Nanobody design against a DUF2007 domain-containing protein

The target is a DUF2007 domain-containing protein from Bacillota, and the sequence used here may be just one domain of it.

Target sequence: MRKLQTQDIFNTFRIIKKANLKEEIKPIIKMAGSGELNIEDVGIEGILGVIEIMTESKAEQAIYEVLSGPFEMDPAKIRHMDLIELAANLETLSKENDLKRFFTLLAGLLSKK

The site is mostly helical, with hydrophobic side chains and glycines set among acidic residues. The binder is a 121-residue nanobody (VHH).

Starting sequence: QVQLQESGGGLVQPGGSLRLSCAASGRIDGFNLASWFRQAPGKEREFVAVAFKSRGYTFYADSVQGRFTVSRDDAKNTVYLQMNSLKPEDTAVYYCAIQNFSSGGGSTRYWGQGTQVTVSS

This is the structural model for those sequences.
Amino acid sequence: MRKLQTQDIFNTFRIIKKANLKEEIKPIIKMAGSGELNIEDVGIEGILGVIEIMTESKAEQAIYEVLSGPFEMDPAKIRHMDLIELAANLETLSKENDLKRFFTLLAGLLSKK
Amino acid sequence: QVQLQESGGGLVQPGGSLRLSCAASGRIDGFNLASWFRQAPGKEREFVAVAFKSRGYTFYADSVQGRFTVSRDDAKNTVYLQMNSLKPEDTAVYYCAIQNFSSGGGSTRYWGQGTQVTVSS
Repeated sequence: MRKLQTQDIFNTFRIIKKANLKEEIKPIIKMAGSGELNIEDVGIEGILGVIEIMTESKAEQAIYEVLSGPFEMDPAKIRHMDLIELAANLETLSKENDLKRFFTLLAGLLSKK
Repeated sequence: QVQLQESGGGLVQPGGSLRLSCAASGRIDGFNLASWFRQAPGKEREFVAVAFKSRGYTFYADSVQGRFTVSRDDAKNTVYLQMNSLKPEDTAVYYCAIQNFSSGGGSTRYWGQGTQVTVSS
């Protein structure tokens, strides 16, 4: 696993656009970036869960593709990852990175038309 | 295991209001997400609203934003949907659901049986 980098912001934006999910997920990303939604209260798992609900599971593959960067593994491996290992990796991702800043920057990209 | 039962549906004129309730047979305070979906005849079930347990953060489908309010009362084991400014397009069977977060795309979601909402002159 590695820390988030500038490329992860742009890769995430590209993945969202390619999957045609921009408008569905923009509200939660904007709230997480602004601090109206406190990421520590809900966890990254909570944000991913709401994205799954709002997109009616259409975001599942996109989520694996986004995580494949910082997890340094193929999306297929993430799809089949042990649940204990996945929880630990998501916790590490959250603790090792400024997720609020990541979402702030991503929200900026999603707001451009 | 949890069983959910929706109530409060009915016939209402356009512009009217209804409040749906979703009573749980088991405790819901252990579930992080509570949501509402709806299904109109001949259409696929679609997302309506979702609430986090924490701080009551809520998110809505664009079609209901500003008109509907989702809430939960964990002490009463109940999820609510306040529906205002109802339109004929809101006619559907409404389903309540609760779930925990998924750590890998899998989740356990419990569904209610549904309550009919009809908005018609």

Numbering runs sequentially along each chain and follows no antibody scheme. All structures and effects on binding are computed, and none is measured. Every edit is to the binder, and each design is compared with the parent sequence, meaning the best one so far.

1. Q: What happens when L33F in CDR1 is combined with F59H in CDR2?
A: The pair is predicted to impair binding severely, and the design has no reliable placement on the target. In the parent sequence, binder L33 lies against target G49, V50 and I53, while binder F59 covers target P27, I28, M31, L37, V50 and M54. A larger residue may crowd the first patch, and polar histidine may suit the second poorly.

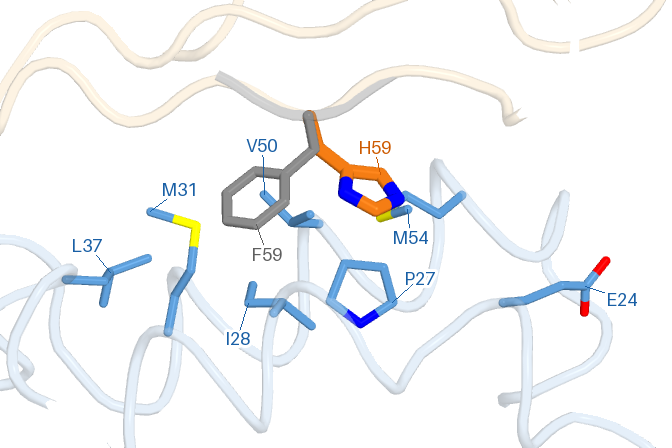
F59H, with the variant laid onto the earlier pose near target I28, M31 and M54, shows the old side chain in gray, the new in orange and target residues in blue. The close-ups each come from a single predicted structure, whose polar contacts are dashed; the discussion ignores those that don't recur across predictions.

2. Q: How does a design with F52P in CDR2 and G105F in CDR3 fare?
A: It shows a large predicted loss. Binder F52 spans target V42, G46 and V50, but proline reaches only the last of these and may also strain the loop. Binder F105 finds target L48, E60, I63 and Y64, where glycine has no lasting contact, so added hydrophobic contact is no guarantee of a better design.

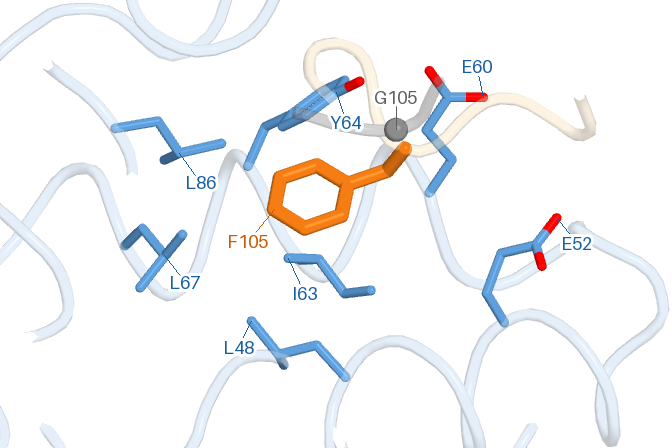
G105F is shown with target L48, E60, I63 and Y64.

3. Q: What follows from Y57N in CDR2 together with G105S?
A: A steep predicted loss follows, and the binding arrangement becomes uncertain. Binder Y57 rests on target L37 and V42 and hydrogen-bonds to target D41 and the N38 backbone. Asparagine keeps a polar group but gives up the ring's broad surface. That may matter, though serine could also restrict CDR3.

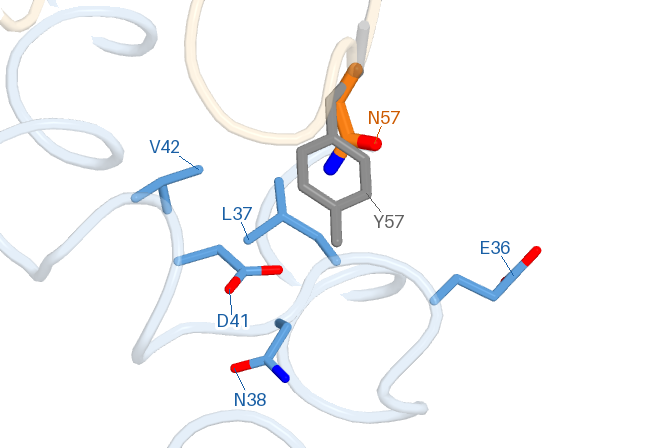
Y57N, with the variant laid onto the earlier pose, is shown beside target L37, N38, D41 and V42.

4. Q: What about Y57K with G105W?
A: These edits are predicted to impair binding greatly. Binder K57 forms a salt bridge with target D41 and bonds to the E36 backbone, but lacks tyrosine's contacts with target L37 and N38. Binder W105 reaches target E60 and Y64, while framework F47 loses its hold on target E56. The new contacts apparently fail to make up for the old.

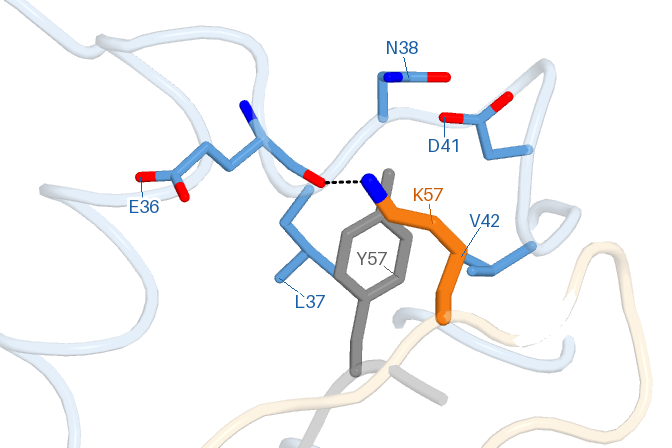
Y57K is shown with target E36, L37, D41 and V42.

5. Q: How do S54K in CDR2 and S102K in CDR3 affect binding?
A: The result is a predicted loss. Lysines might seem suited to an acidic surface, yet neither forms a salt bridge. Binder K54 leans on target D41, which serine only grazes, and position 102 still has no stable partner. Binder F47 also loses side-chain contact with target E56.

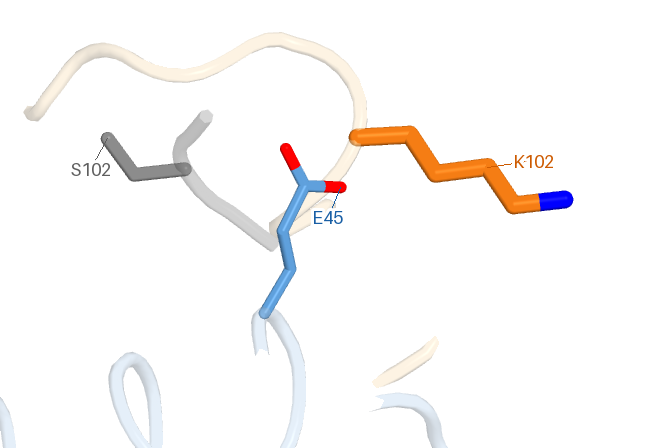
S102K is shown near target E45, with the old binder laid onto the new pose.

6. Q: What comes of three CDR3 edits, S102L, G104L and T108S?
A: Together they are predicted to improve binding, and this design becomes the parent sequence. Binder L104 settles against target E60 and Y64, whereas glycine only skims target Y64 and L86. Binder L102 brushes target E45 and L83, and position 108 stays out of steady contact. Added nonpolar surface is a plausible cause, though no edit is tested alone.

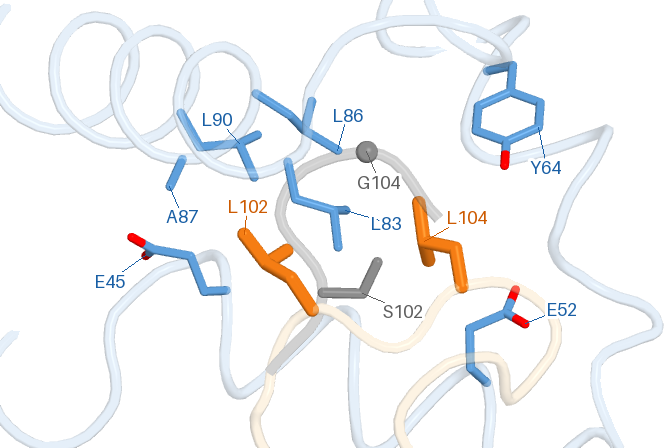
G104L and S102L are shown near target E45, Y64 and L83, with the old binder laid onto the new pose.

7. Q: What is the effect of R55H in CDR2 with F101Y in CDR3?
A: There is a predicted gain, and both edits are carried forward. Binder H55 replaces arginine's salt bridge to target D41 with a hydrogen bond, so that bridge appears dispensable. Binder Y101 extends phenylalanine's contact with target E45 to V42 and G46. Either edit could be responsible.

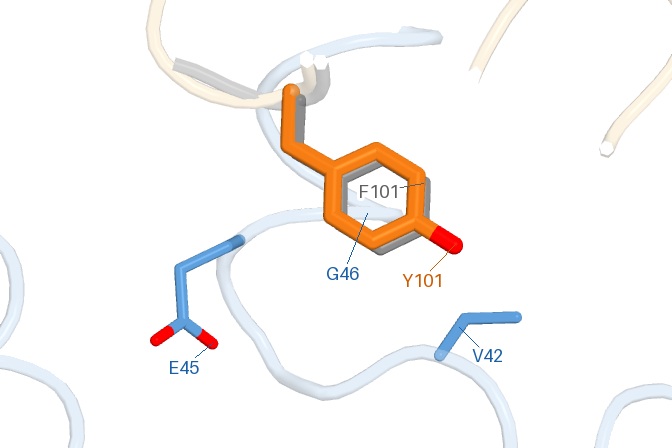
F101Y is shown with target V42, E45 and G46.

8. Q: How does CDR3 respond to Y101R and R109S?
A: Predicted binding falls sharply. Binder R101 makes a salt bridge with target E45 but gives up tyrosine's contact with V42 and G46, and binder L102 leaves target E45 and A87. Binder S109 drops arginine's faint contacts with target E52, I53 and S57. A close fit against this helix may count for more than charge pairing.

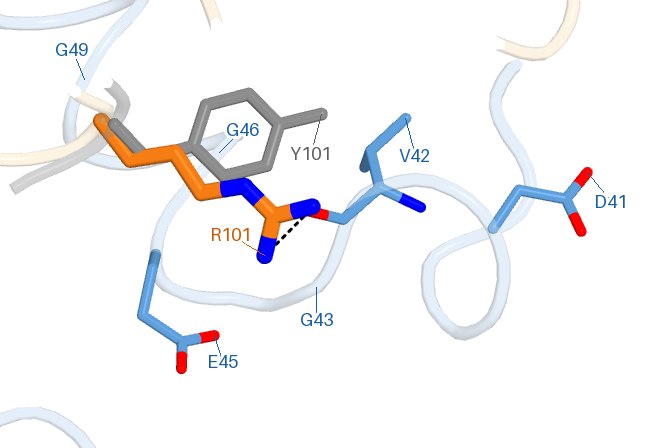
Y101R is shown with target V42, E45 and G46.

9. Q: What do V50L in CDR2 and L102D and G106Y in CDR3 do?
A: They bring a heavy predicted loss, with no dependable model of the complex. Binder V50 already meets target V50 and I53, so leucine may crowd them. Aspartate puts a negative charge where binder L102 touches target E45 and A87. Tyrosine adds bulk where binder G106 passes target E52 and S57. Any of these could be at fault.

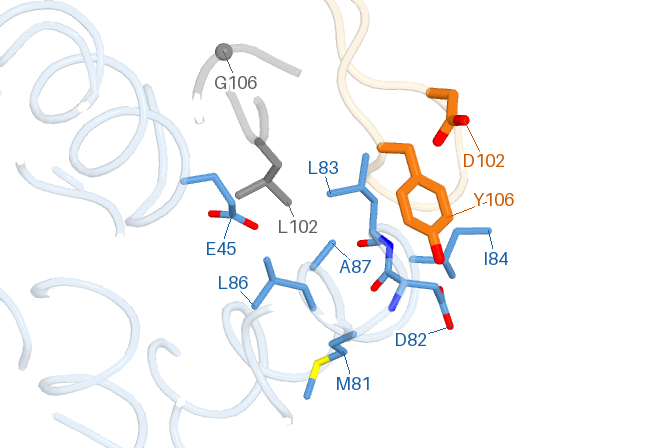
L102D and G106Y, with the variant laid onto the earlier pose, are shown near target E45, L83 and A87.

10. Q: What if two CDR2 residues trade places, through H55Y and Y57H?
A: The swap is predicted to impair binding substantially. Binder Y55 touches target D41 without histidine's hydrogen bond. Binder H57 still bonds to D41 but no longer to the target N38 backbone. Binder L33, V50 and F59 also shed hydrophobic contacts, suggesting a disturbance beyond the edited pair.

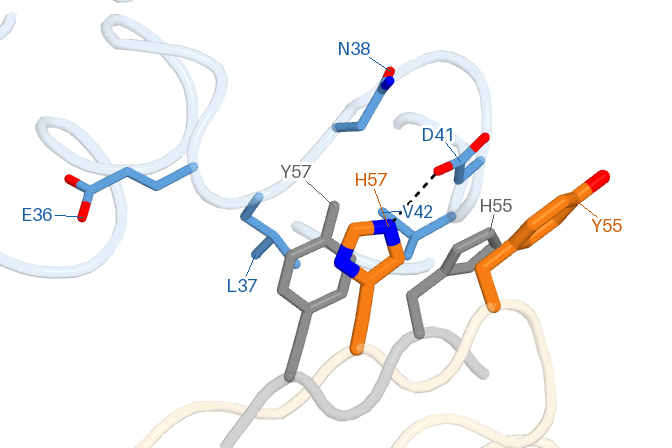
Y57H and H55Y are shown with target L37, N38, D41 and V42.

11. Q: How does Y57N fare when paired with L104V?
A: The predicted loss is large. Binder N57 keeps tyrosine's hydrogen bonds to target N38 and D41, so these alone do not preserve the result. The shorter V104 loses leucine's contact with target E52 and Y64. Binder L33 also parts from target V50, and binder S35 and V50 from target I53.

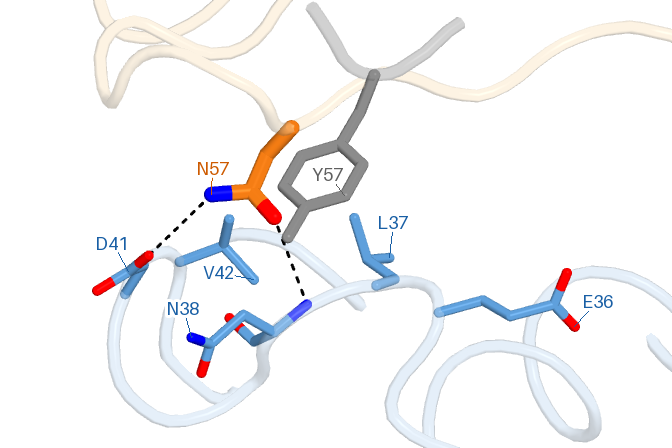
Y57N is shown with target L37, N38, D41 and V42.

12. Q: And L104V paired with L33I?
A: This design is also predicted to impair binding strongly. Binder I33 touches target I53 but misses G49 and V50, which leucine reaches. Binder V104 keeps target Y64 but loses E52. Its presence in two unfavorable designs suggests that valine is too short here, without proving it.

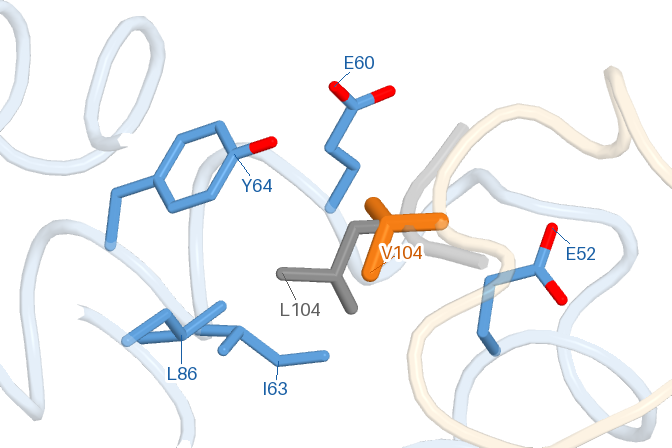
L104V is shown with target E52, E60 and Y64.

13. Q: What results from L33I with Y101N?
A: The pair is predicted to improve binding and gives the new parent sequence. Binder I33 now lies over target G46, G49 and V50, letting go of I53. Binder N101 gives up target V42 but hydrogen-bonds to the G46 backbone, and binder N32 gains a bond to the V42 backbone. Glycines leave a helix's main chain accessible, which may suit these compact residues. The gain comes even though binder R45 loses a salt bridge to target E56 and binder Y57 its bond to target D41. Compared with design 12, it suggests that the effect of L33I depends on the accompanying edit.

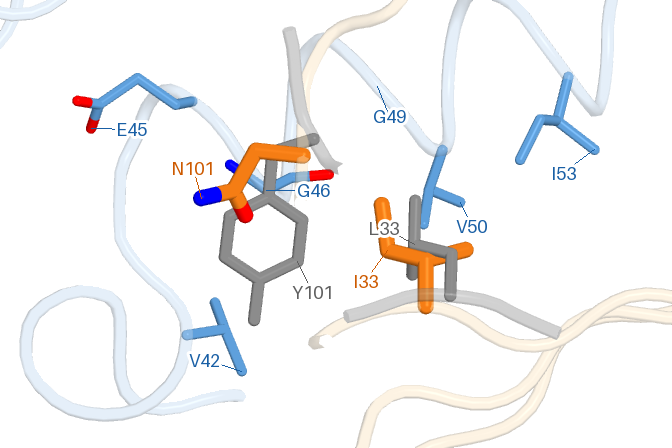
Y101N and L33I are shown with target E45, G46, G49 and V50.

14. Q: What is the combined effect of Y57A, N101F and L102S?
A: A major predicted loss results, and the binder's position is unresolved. Alanine removes the binder ring that covers target L37 and V42. Phenylalanine cannot make the side-chain bond that asparagine offers the target G46 backbone. Serine strips away most of binder L102, which in this parent sequence rests against target L48, G49 and E52. The three effects cannot be separated.

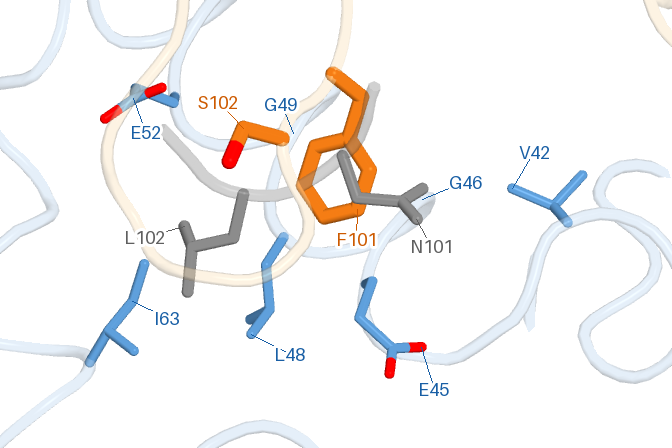
N101F and L102S are shown with target E45, G46, L48 and G49.

15. Q: What happens with Y57E and, in CDR3, S103N?
A: They are predicted to impair binding markedly. Binder E57 still bonds to the target N38 backbone, but loses E36 and L37 and sits near the like charge of target D41. Binder N103, like serine, makes only glancing contact near target E52. Repulsion and the missing ring seem the likelier causes.

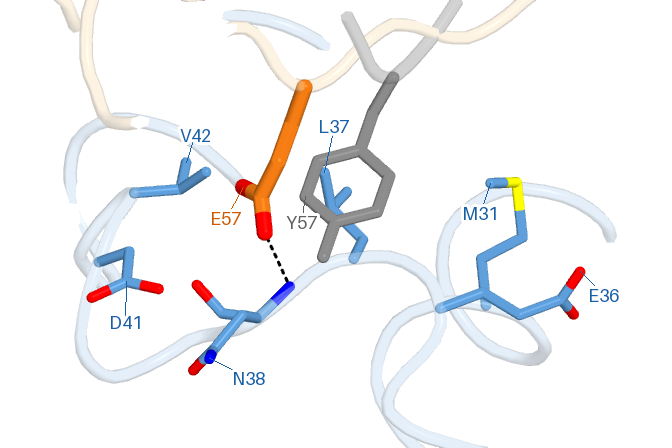
Y57E is shown with target E36, L37, N38 and D41.

16. Q: Where do N32R in CDR1 and S54N in CDR2 lead?
A: They lead to a predicted loss. Binder R32 keeps asparagine's bond to the target V42 backbone and adds one to that of D41, while binder N54 loses serine's light touch on D41. Binder I33 and N101 lose their packing and hydrogen bond, respectively, at target G46, and binder F52 leaves target I47. The longer arginine may unsettle its neighbors.

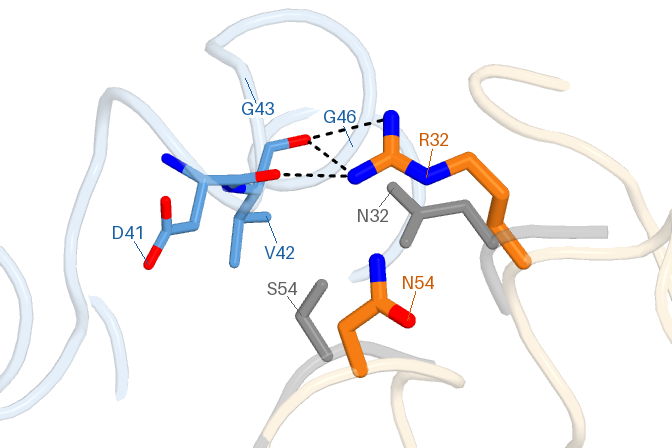
N32R and S54N are shown with target D41, V42 and G46.

17. Q: How does a design with Y57L, L104F and G105S compare?
A: It carries a large predicted loss and yields no trustworthy binding geometry. Leucine cannot reproduce the bonds from binder Y57 to the target E36 and N38 backbones. Phenylalanine may crowd target Y64, which binder L104 touches. Serine may disturb the backbone bond from binder G105 to target E52.

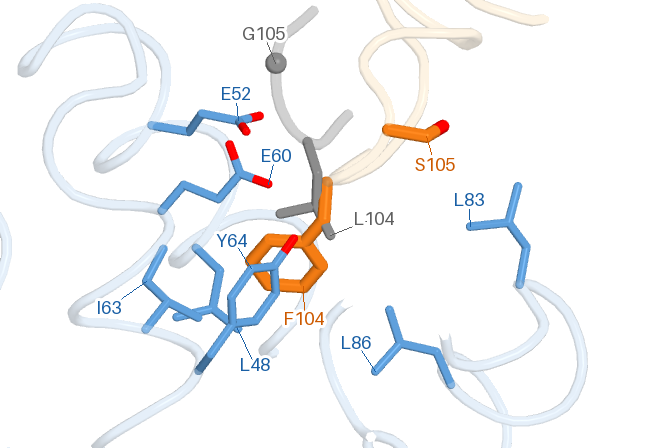
L104F and G105S are shown with target L48, E52 and Y64.

18. Q: What is the outcome of Y57A with L104S?
A: The edits are predicted to impair binding drastically, leaving no well-defined complex. Both shorten a side chain that meets the target: binder Y57 at target L37 and V42, and binder L104 at target Y64. Lost packing at either spot could account for the result.

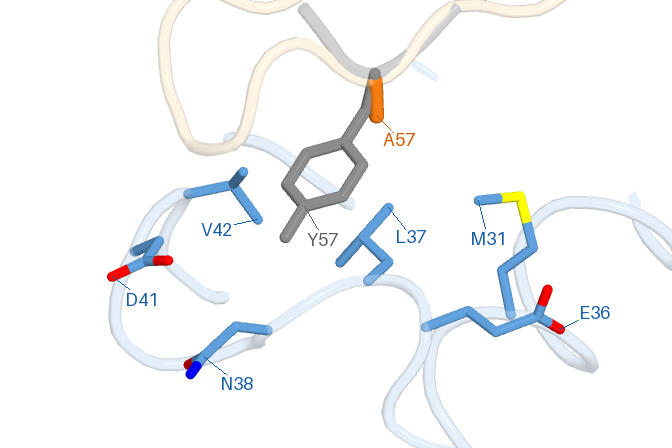
Y57A, with the variant laid onto the earlier pose, is shown beside target E36, L37, N38 and V42.

The best overall is design 13, which has a confidently modelled interface and a large predicted gain over the start. Its net edits are L33I, R55H, F101N, S102L, G104L and T108S.

Final sequence: QVQLQESGGGLVQPGGSLRLSCAASGRIDGFNIASWFRQAPGKEREFVAVAFKSHGYTFYADSVQGRFTVSRDDAKNTVYLQMNSLKPEDTAVYYCAIQNNLSLGGSSRYWGQGTQVTVSS

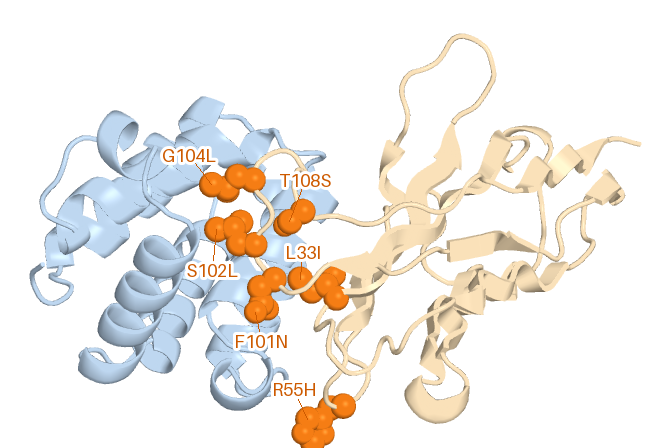
The final complex is shown with the target in pale blue, the binder in pale orange and side chains that differ from the start as orange spheres.

The predictions favor a binder that covers this target's hydrophobic surface and hydrogen-bonds to its exposed backbone. Aromatic binder residues F52 and F59 cover the patch around target I28 and L37, while binder F37, F47 and V50 gather around target I53. Tyrosine is favored at binder position 57, where it combines nonpolar contact with backbone bonds. Every design replacing it has a large predicted loss, although each carries other edits too.

Beside target G46 and G49, the favored combination is a compact hydrophobic residue at binder 33 and asparagine at binder 32 and 101. Binder H55 supplies a hydrogen bond to target D41. In CDR3, the predictions favor leucines at 102 and 104, against target L48 and Y64 respectively, and glycine at 105.

They disfavor shortening those leucines, putting proline at binder 52 or histidine at 59, and placing acidic side chains near target D41 or E45. Adding lysine or arginine brings no predicted gain in any design here, even when a salt bridge forms. Because edits always come in groups, these preferences at single positions remain inferences.